Q: The target is a LexA family protein from Turicibacter sanguinis, possibly a single domain of it: MRIVDGDSMNNVVNDGMYAIIEKRPVVSNVEIAVVLIDNEVGMLKRFFQIDESTVILKPDSSNPEHKSMMFEGNDINRLKILGRYIGHVSPMENLL

The starting binder is a nanobody, numbered sequentially along its chain: EVQLVESGGGLVQAGGSLRLSCVASGITDDDYLIAWYRQPPGNERDWVATIFGSFTKYADSVKGRFTVSRDNAKNTLYLQMNSLEPEDTATYYCWDYERQIWGQGTLVTVSS

Structure prediction before any mutation:
């Protein structure tokens, strides 16, 4: 599981929840992926591969400041798929 | 509910021009990920062009002749088709990648 940090996917999962990830190197269009960009900290984004040389990562958020990202040609090599988001759970923090 | 409605198809002579419209009702974000496809008679649907924000991409067979654009105020995408050839005869569809829906299509016939 991975903790969600931020509101870029808040139409699906809120900040502070634990995301449940099915570990695999690929996802299908419209699925939410955990991705690395330039081997940095993983993020959740909705995944769209348009063709062999074009990938788009979209937030799914009520906050319009989050922007989609596009990777074309050799820029696709900056992406690594860590897994597919399959659900989430809330932490039990209000009782402690 | 989200719907895609294509219009503007018709009969045109080779060398002519035609502009198609795709109205995307019910979409609220400015960041549409929508493509034009076409299905020639008796064939599979072929990708024509994609628009995403200000970015556009075209199939090699239409590059330089077709232009996609959009009017966000009207939730409408356009396909300007110039220098039409008989091989461009097809039913033209909009496809919304995010919602996984097709429009009903608009028929374009290019006569020689």
């Amino acid at each position: 599981m991975r903790i969600v940090d931020g509101d870029s996917m808040n139409n699906v999962v809120n900040d502070g929840m634990y995301a449940i990830i099915e570990k695999r190197p690929v996802v299908s269009n419209v699925e939410i992926a955990v991705v690395l960009i330039d081997n940095e900290v993983g993020m959740l984004k909705r995944f769209f591969q348009i063709d062999e040389s074009t990938v788009i990562l979209k937030p799914d958020s009520s906050n319009p400041e989050h922007k989609s990202m596009m990777f074309e040609g050799n820029d696709i090599n900056r992406l690594k798929i860590l897994g597919r988001y399959i659900g989430h759970v809330s932490p039990m923090e209000n009782l402690l | 509910e989200v719907q895609l409605v294509e219009s503007g198809g018709g009969l045109v002579q080779a060398g002519g021009s035609l502009r198609l419209s795709c109205v995307a009702s019910g979409i609220t974000d400015d960041d549409y990920l929508i493509a034009w496809y076409r299905q020639p008679p008796g064939n599979e649907r072929d990708w024509v062009a994609t628009i995403f924000g200000s970015f556009t991409k075209y199939a090699d067979s239409v590059k330089g002749r077709f232009t996609v654009s959009r009017d966000n105020a009207k939730n409408t995408l356009y396909l300007q088709m110039n220098s039409l050839e008989p091989e461009d005869t097809a039913t033209y569809y909009c496809w919304d990648y995010e919602r996984q829906i097709w429009g009903q299509g608009t028929l374009v016939t290019v006569s020689s």

Every effect on binding described here, like every structure, comes from computation and not from measurement.

What does Q100F do in the binder's CDR3?

A: The mutant is predicted to bind worse. Q100 rests against target V30, and phenylalanine does the same, so the ring finds no new partner. The contacts do not explain the decline.

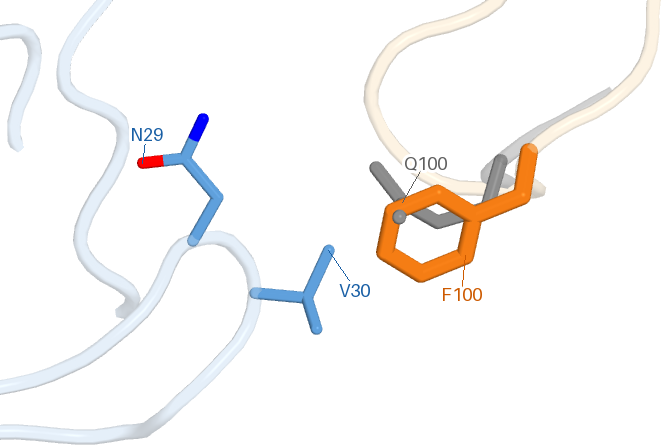
Q100F beside target N29 and V30, with the old side chain gray, the new one orange and target residues blue. In every panel, a dashed line is a polar contact in that particular model; the description keeps to bonds found in a majority of the models.

Q: What about L33F/F52L/Y97S/E98A?

A: Predicted binding is far worse, and no reliable pose emerges. In the starting binder, L33 in CDR1, F52 in CDR2 and Y97 in CDR3 together cover target F48, I50 and I56, while E98 forms a salt bridge with target K58. The substitutions disturb both the hydrophobic packing and the charge pair, so none can be blamed alone.

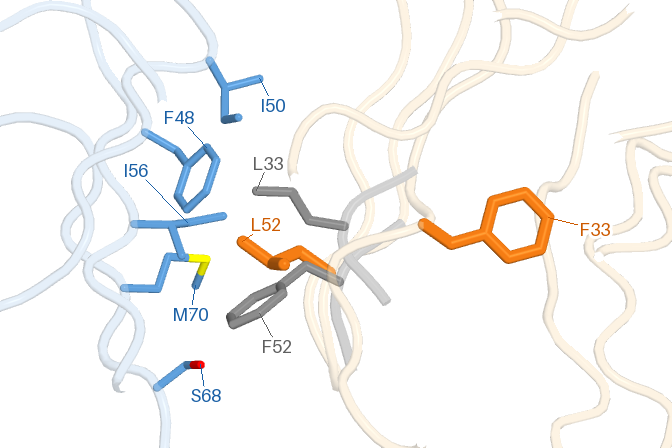
F52L and L33F laid onto the earlier design's pose, with target F48, I50, I56, S68 and M70.

Q: And Y97D by itself?

A: It is predicted to bind far worse, again without a dependable pose. The tyrosine ring lies against target F48 and I50. A short, charged aspartate probably covers little of that greasy surface and is costly to pull out of water.

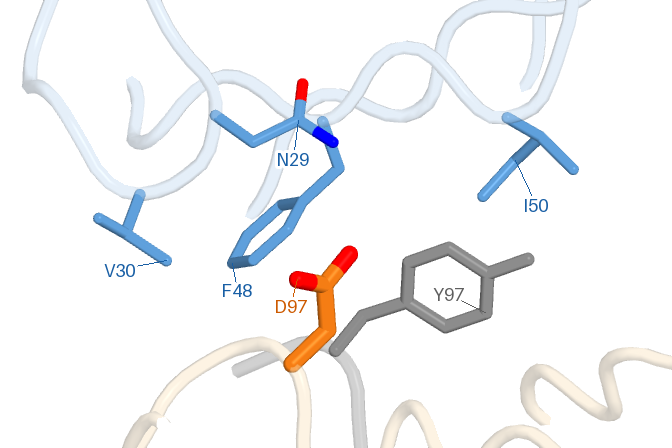
Y97D with target N29, V30, F48 and I50.

Q: How does L33M/F55P fare?

A: Worse, by prediction. Methionine at binder position 33 keeps target F48 and I56 but loses I50. In CDR2, F55 lies on target M70 and E72, whereas proline reaches only M70. Binder K57 also loses its hydrogen bond to target S53. Thinner packing at either position could be responsible.

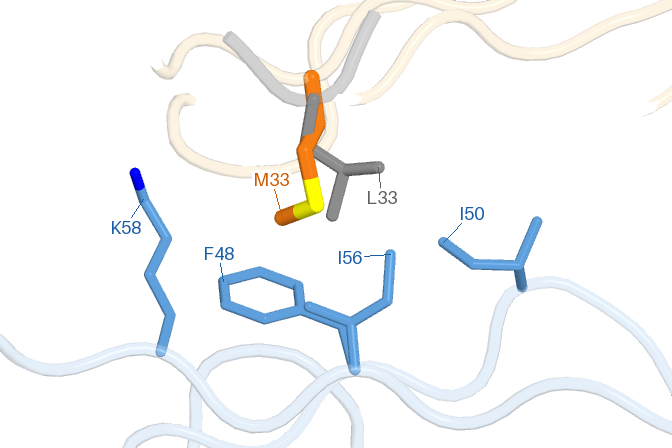
L33M with target F48, I50, I56 and K58.

Q: What happens with D31N/L33Y/F52Y/F55W?

A: This mutant is expected to bind far worse, and its placement is too uncertain to read contacts from. Binder D31, in CDR1, starts with a salt bridge to target K58, which neutral asparagine cannot make. The other substitutions enlarge side chains facing target I56, M70 and their neighbors. Crowding is plausible, but the effects cannot be separated.

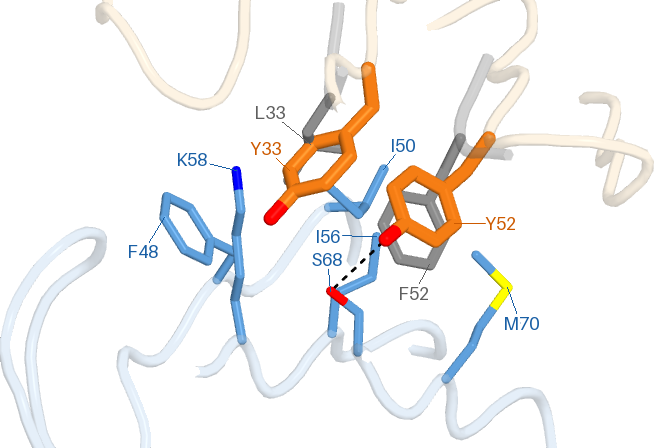
L33Y and F52Y with target F48, I50, I56, K58, S68 and M70.

Q: Does D29S in CDR1 matter?

A: Predicted binding is about the same, so the starting design remains the running best. Binder D29 only grazes target K58, and serine makes no lasting contact. This charge seems too peripheral to contribute much.

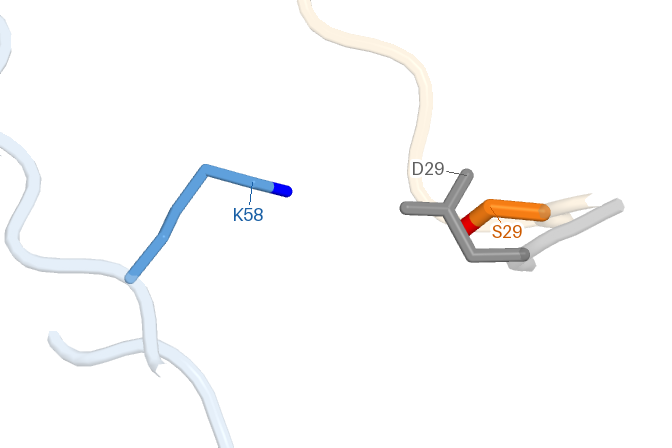
D29S with target K58.

Q: What about F55W alone?

A: It is predicted to bind better and becomes the running best. Tryptophan keeps phenylalanine's packing on target M70 and E72, extends to T54 and adds a hydrogen bond to E72. Its broad ring system carries an NH donor, which likely suits a site where hydrophobic surface adjoins an acidic residue.

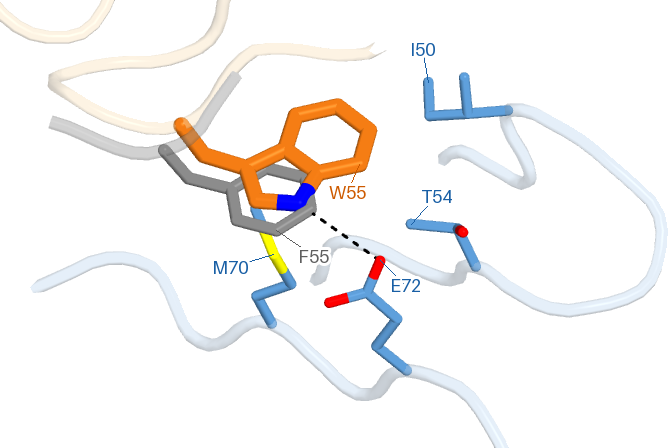
F55W with target I50, T54, M70 and E72.

Q: With W55 in place, what does D31S/Y97I do?

A: The prediction is worse binding. Serine at binder position 31 keeps the backbone hydrogen bond to target K58, but gives up aspartate's salt bridge to K58 and hydrogen bond to S68. Isoleucine at 97 touches target F48 but no longer I50. Binder K57 gains packing on target D51, apparently too little to compensate.

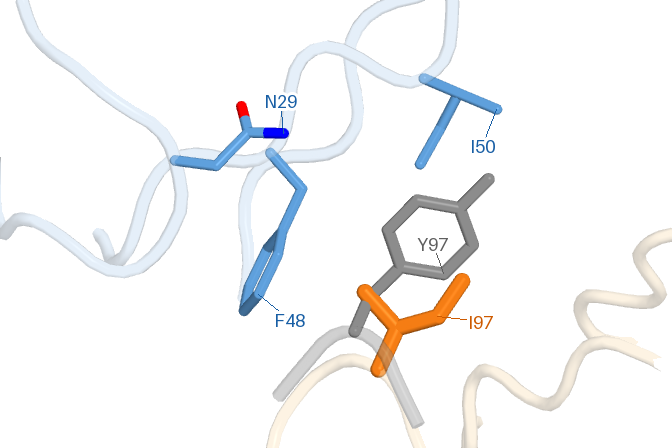
Y97I with target N29, F48 and I50.

Q: And F52N/E98D?

A: That pair is predicted to bind far worse. In the running best, F52 lies across target I56, S68 and M70, while asparagine merely brushes S68. Binder D98 keeps the salt bridge to target K58 but leaves F48. Nearby, binder W55 trades target E72 for I56, and L33 loses target I50. Removing the ring may unsettle its neighbors, though this mutant does not isolate it.

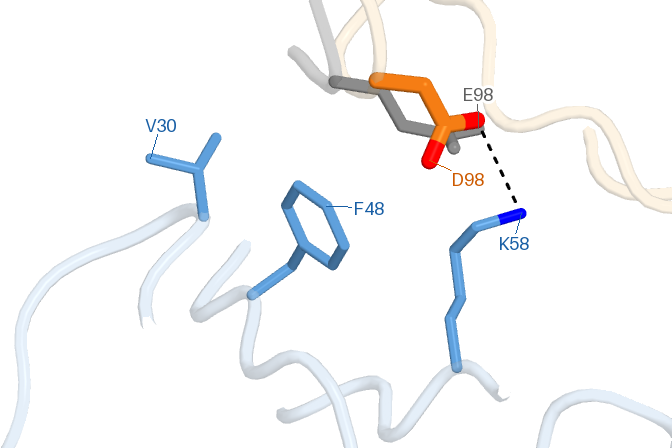
E98D with target V30, F48 and K58.

Q: How about D31F/F52S?

A: Binding is predicted to be worse. Phenylalanine at binder position 31 retains only the backbone hydrogen bond to target K58, losing the salt bridge and the bond to S68. Serine at 52 hardly reaches target I56. Binder W55 picks up I56, but that probably cannot replace both an aromatic ring and a charge pair.

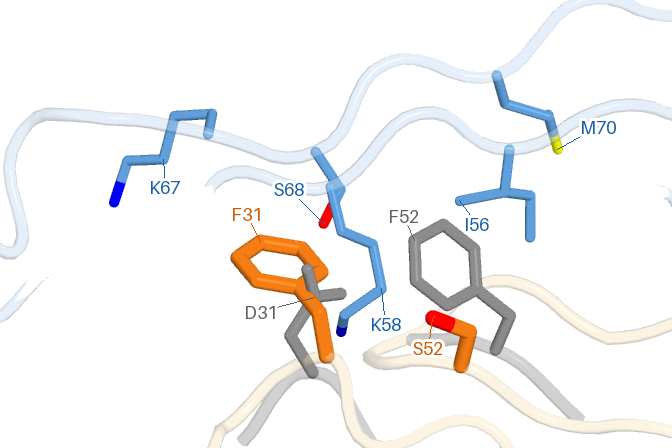
F52S and D31F with target I56, K58, K67, S68 and M70.

Q: What comes of L33I/Y97F?

A: The mutant is predicted to bind better, and both substitutions join W55 in the running best. Like leucine, I33 contacts target F48, I50 and I56. F97 keeps target I50 but loses F48, and binder W55 now reaches I50 too. A branched isoleucine and a ring without its hydroxyl may fit more snugly around I50, but neither can be credited separately.

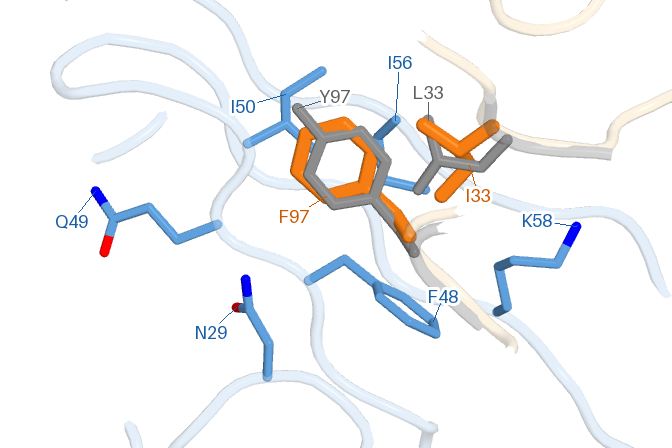
L33I and Y97F with target N29, F48, Q49, I50, I56 and K58.

Q: What does Y32S/T50Y/K57R/F97Y do?

A: It is predicted to bind far worse. In CDR2, binder T50 only skims target I50, whereas tyrosine spreads over I50, T54 and M70. R57 pairs with target E72, abandoning lysine's salt bridge to D51 and hydrogen bond to S53. Y97 adds a hydrogen bond to the backbone of target I50, and S32 loses a faint contact with target K58.

Meanwhile binder W55 loses target I50 and T54, and E98 stops packing on K58. The bulky Y50 may be displacing W55, a reminder that new contacts can cost existing ones.

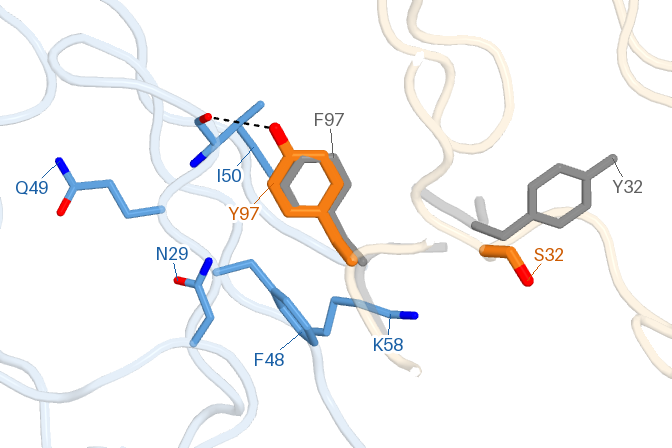
F97Y and Y32S with target N29, F48, Q49, I50 and K58.

Q: And Y32K/I33L/F52G/Q100M?

A: Far worse binding is predicted. Glycine at binder position 52 gives up the ring's contacts with target I56, S68 and M70, and L33 misses target I50. Binder W55 shifts from target T54 to I56, and K57 from S53 to T54. K32 and M100 contact much what their predecessors do, so the lost hydrophobic packing is the likelier cause.

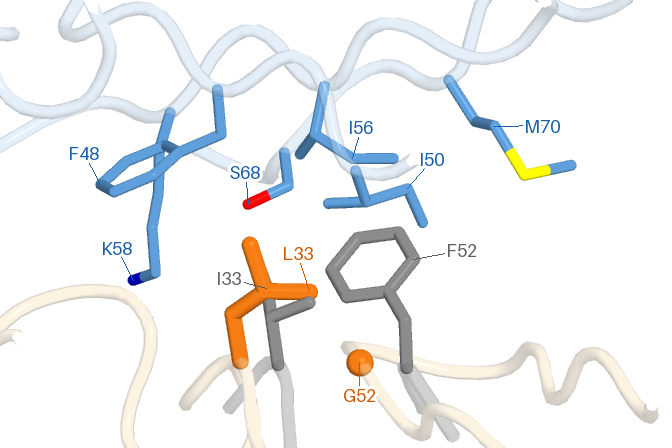
I33L and F52G with target F48, I50, I56, K58, S68 and M70.

Q: What is the result of D31Q/F97M?

A: The mutant is predicted to bind worse. Q31 keeps the hydrogen bonds to target K58 and S68 but has no charge for the salt bridge. M97 touches target F48 as well as I50, though a flexible chain may pack less firmly than a ring. Binder E98 also ends up near the like-charged target D60, and K57 loses its bond to target S53.

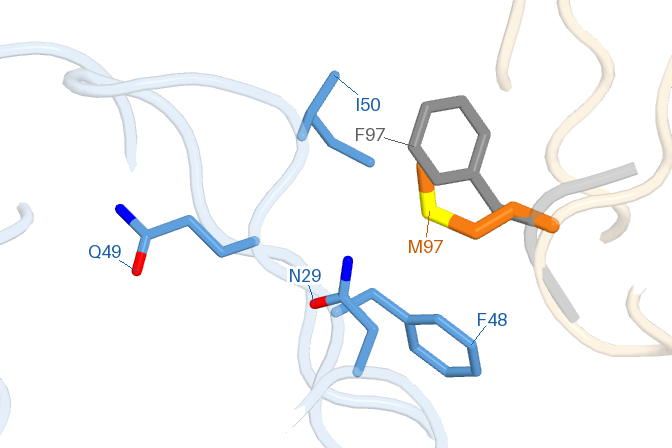
F97M with target N29, F48, Q49 and I50.

Q: What about D29S/Y32D/E98D/R99N?

A: Predicted binding is better, and all four substitutions enter the running best. D98 keeps glutamate's salt bridge to target K58 and its contact with F48, but no longer packs on K58, which binder F52 now touches. D32, like tyrosine, only grazes K58, while S29 and N99 have no steady partner.

The binder becomes more negative overall, which might suit the region around K58, but the contacts offer no clear explanation. The retention of E98D here does point to F52N as the likelier problem in F52N/E98D.

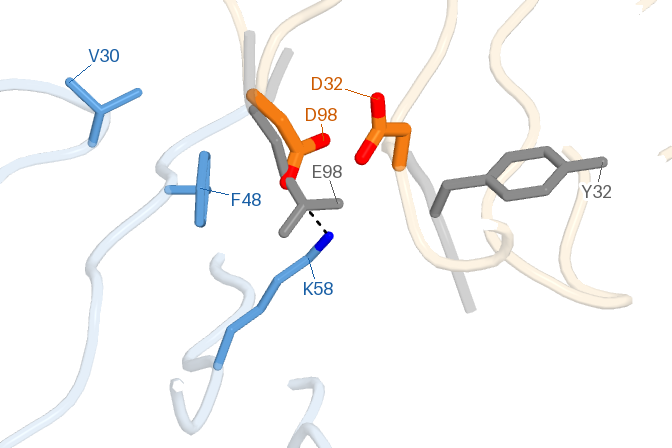
E98D and Y32D with target V30, F48 and K58.

Q: What does D31Q do on this background?

A: Binding is predicted to be essentially unchanged, and the running best keeps D31. Glutamine loses the salt bridge to target K58 and the hydrogen bond to S68, leaving the backbone bond to K58. Those side-chain contacts therefore seem dispensable here, perhaps because binder D98 still pairs with K58. Earlier declines involving position 31 may owe more to the accompanying substitutions.

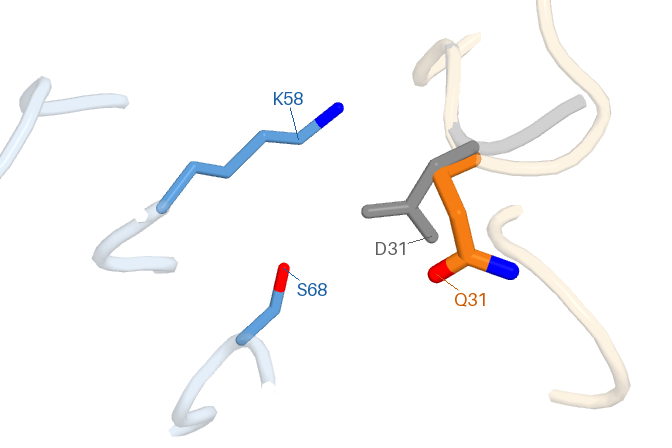
D31Q with target K58 and S68.

Q: And I33V/T50P/F97L/D98N?

A: This mutant is predicted to bind far worse. Binder I33 contacts target F48, I50, I56 and K58, but the smaller valine scarcely reaches I56. L97 moves from target I50 to F48 and K58, while P50 settles against I50. N98 offers K58 a hydrogen bond in place of a salt bridge. Binder F52 loses K58, and D31 gains contacts with target K67 and S68. Together these suggest a shifted pose with poorer hydrophobic packing.

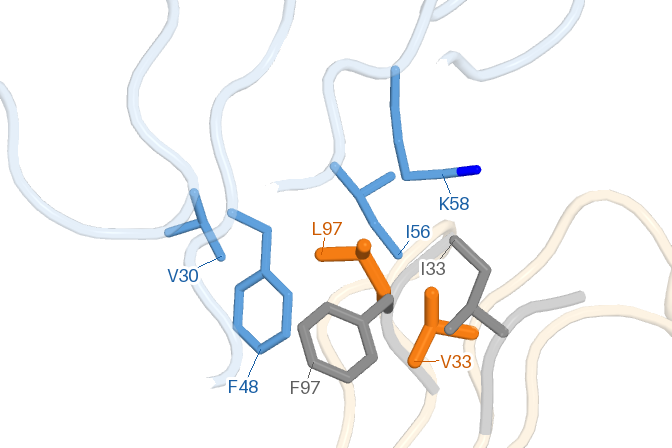
F97L and I33V with target V30, F48, I56 and K58, with the old binder laid onto the new pose.

Q: Which design is best overall?

A: The one carrying D29S/Y32D/L33I/F55W/Y97F/E98D/R99N. It is predicted to bind far better than the starting nanobody, with moderate confidence in the modelled interface.

Its sequence is: EVQLVESGGGLVQAGGSLRLSCVASGITSDDDIIAWYRQPPGNERDWVATIFGSWTKYADSVKGRFTVSRDNAKNTLYLQMNSLEPEDTATYYCWDFDNQIWGQGTLVTVSS

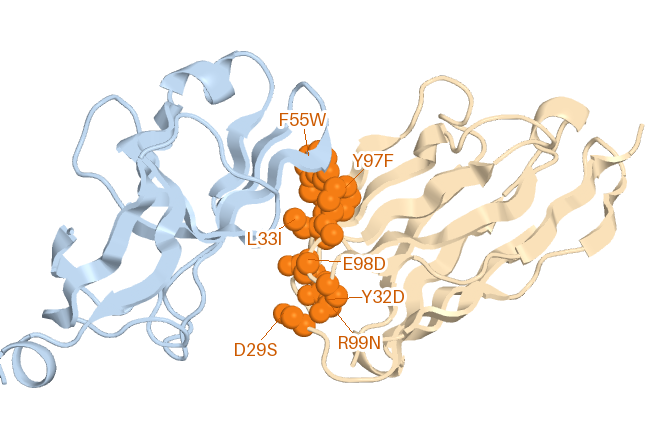
The whole final complex, with the target pale blue, the binder pale orange and side chains that differ from the start as orange spheres.

Q: What does this target want from a binder?

A: The predictions favor hydrophobic cover over the target's strand residues F48, I50, I56 and M70, supplied by isoleucine at binder position 33 and phenylalanine at 52 and 97. Tryptophan at 55 has the clearest individual support, adding packing and a hydrogen bond to target E72.

Around that patch, they favor an acidic residue at binder position 98 for target K58, and lysine at 57 for target D51 and S53, although neither is tested alone. Binder position 31 keeps its backbone bond to K58 with several side chains, and 29 tolerates serine.

They disfavor aspartate at binder position 97 and phenylalanine at 100. On the weaker evidence of combined substitutions, they also argue against small or polar residues at 52, valine or aromatic rings at 33, and a bulky residue at 50 beside W55.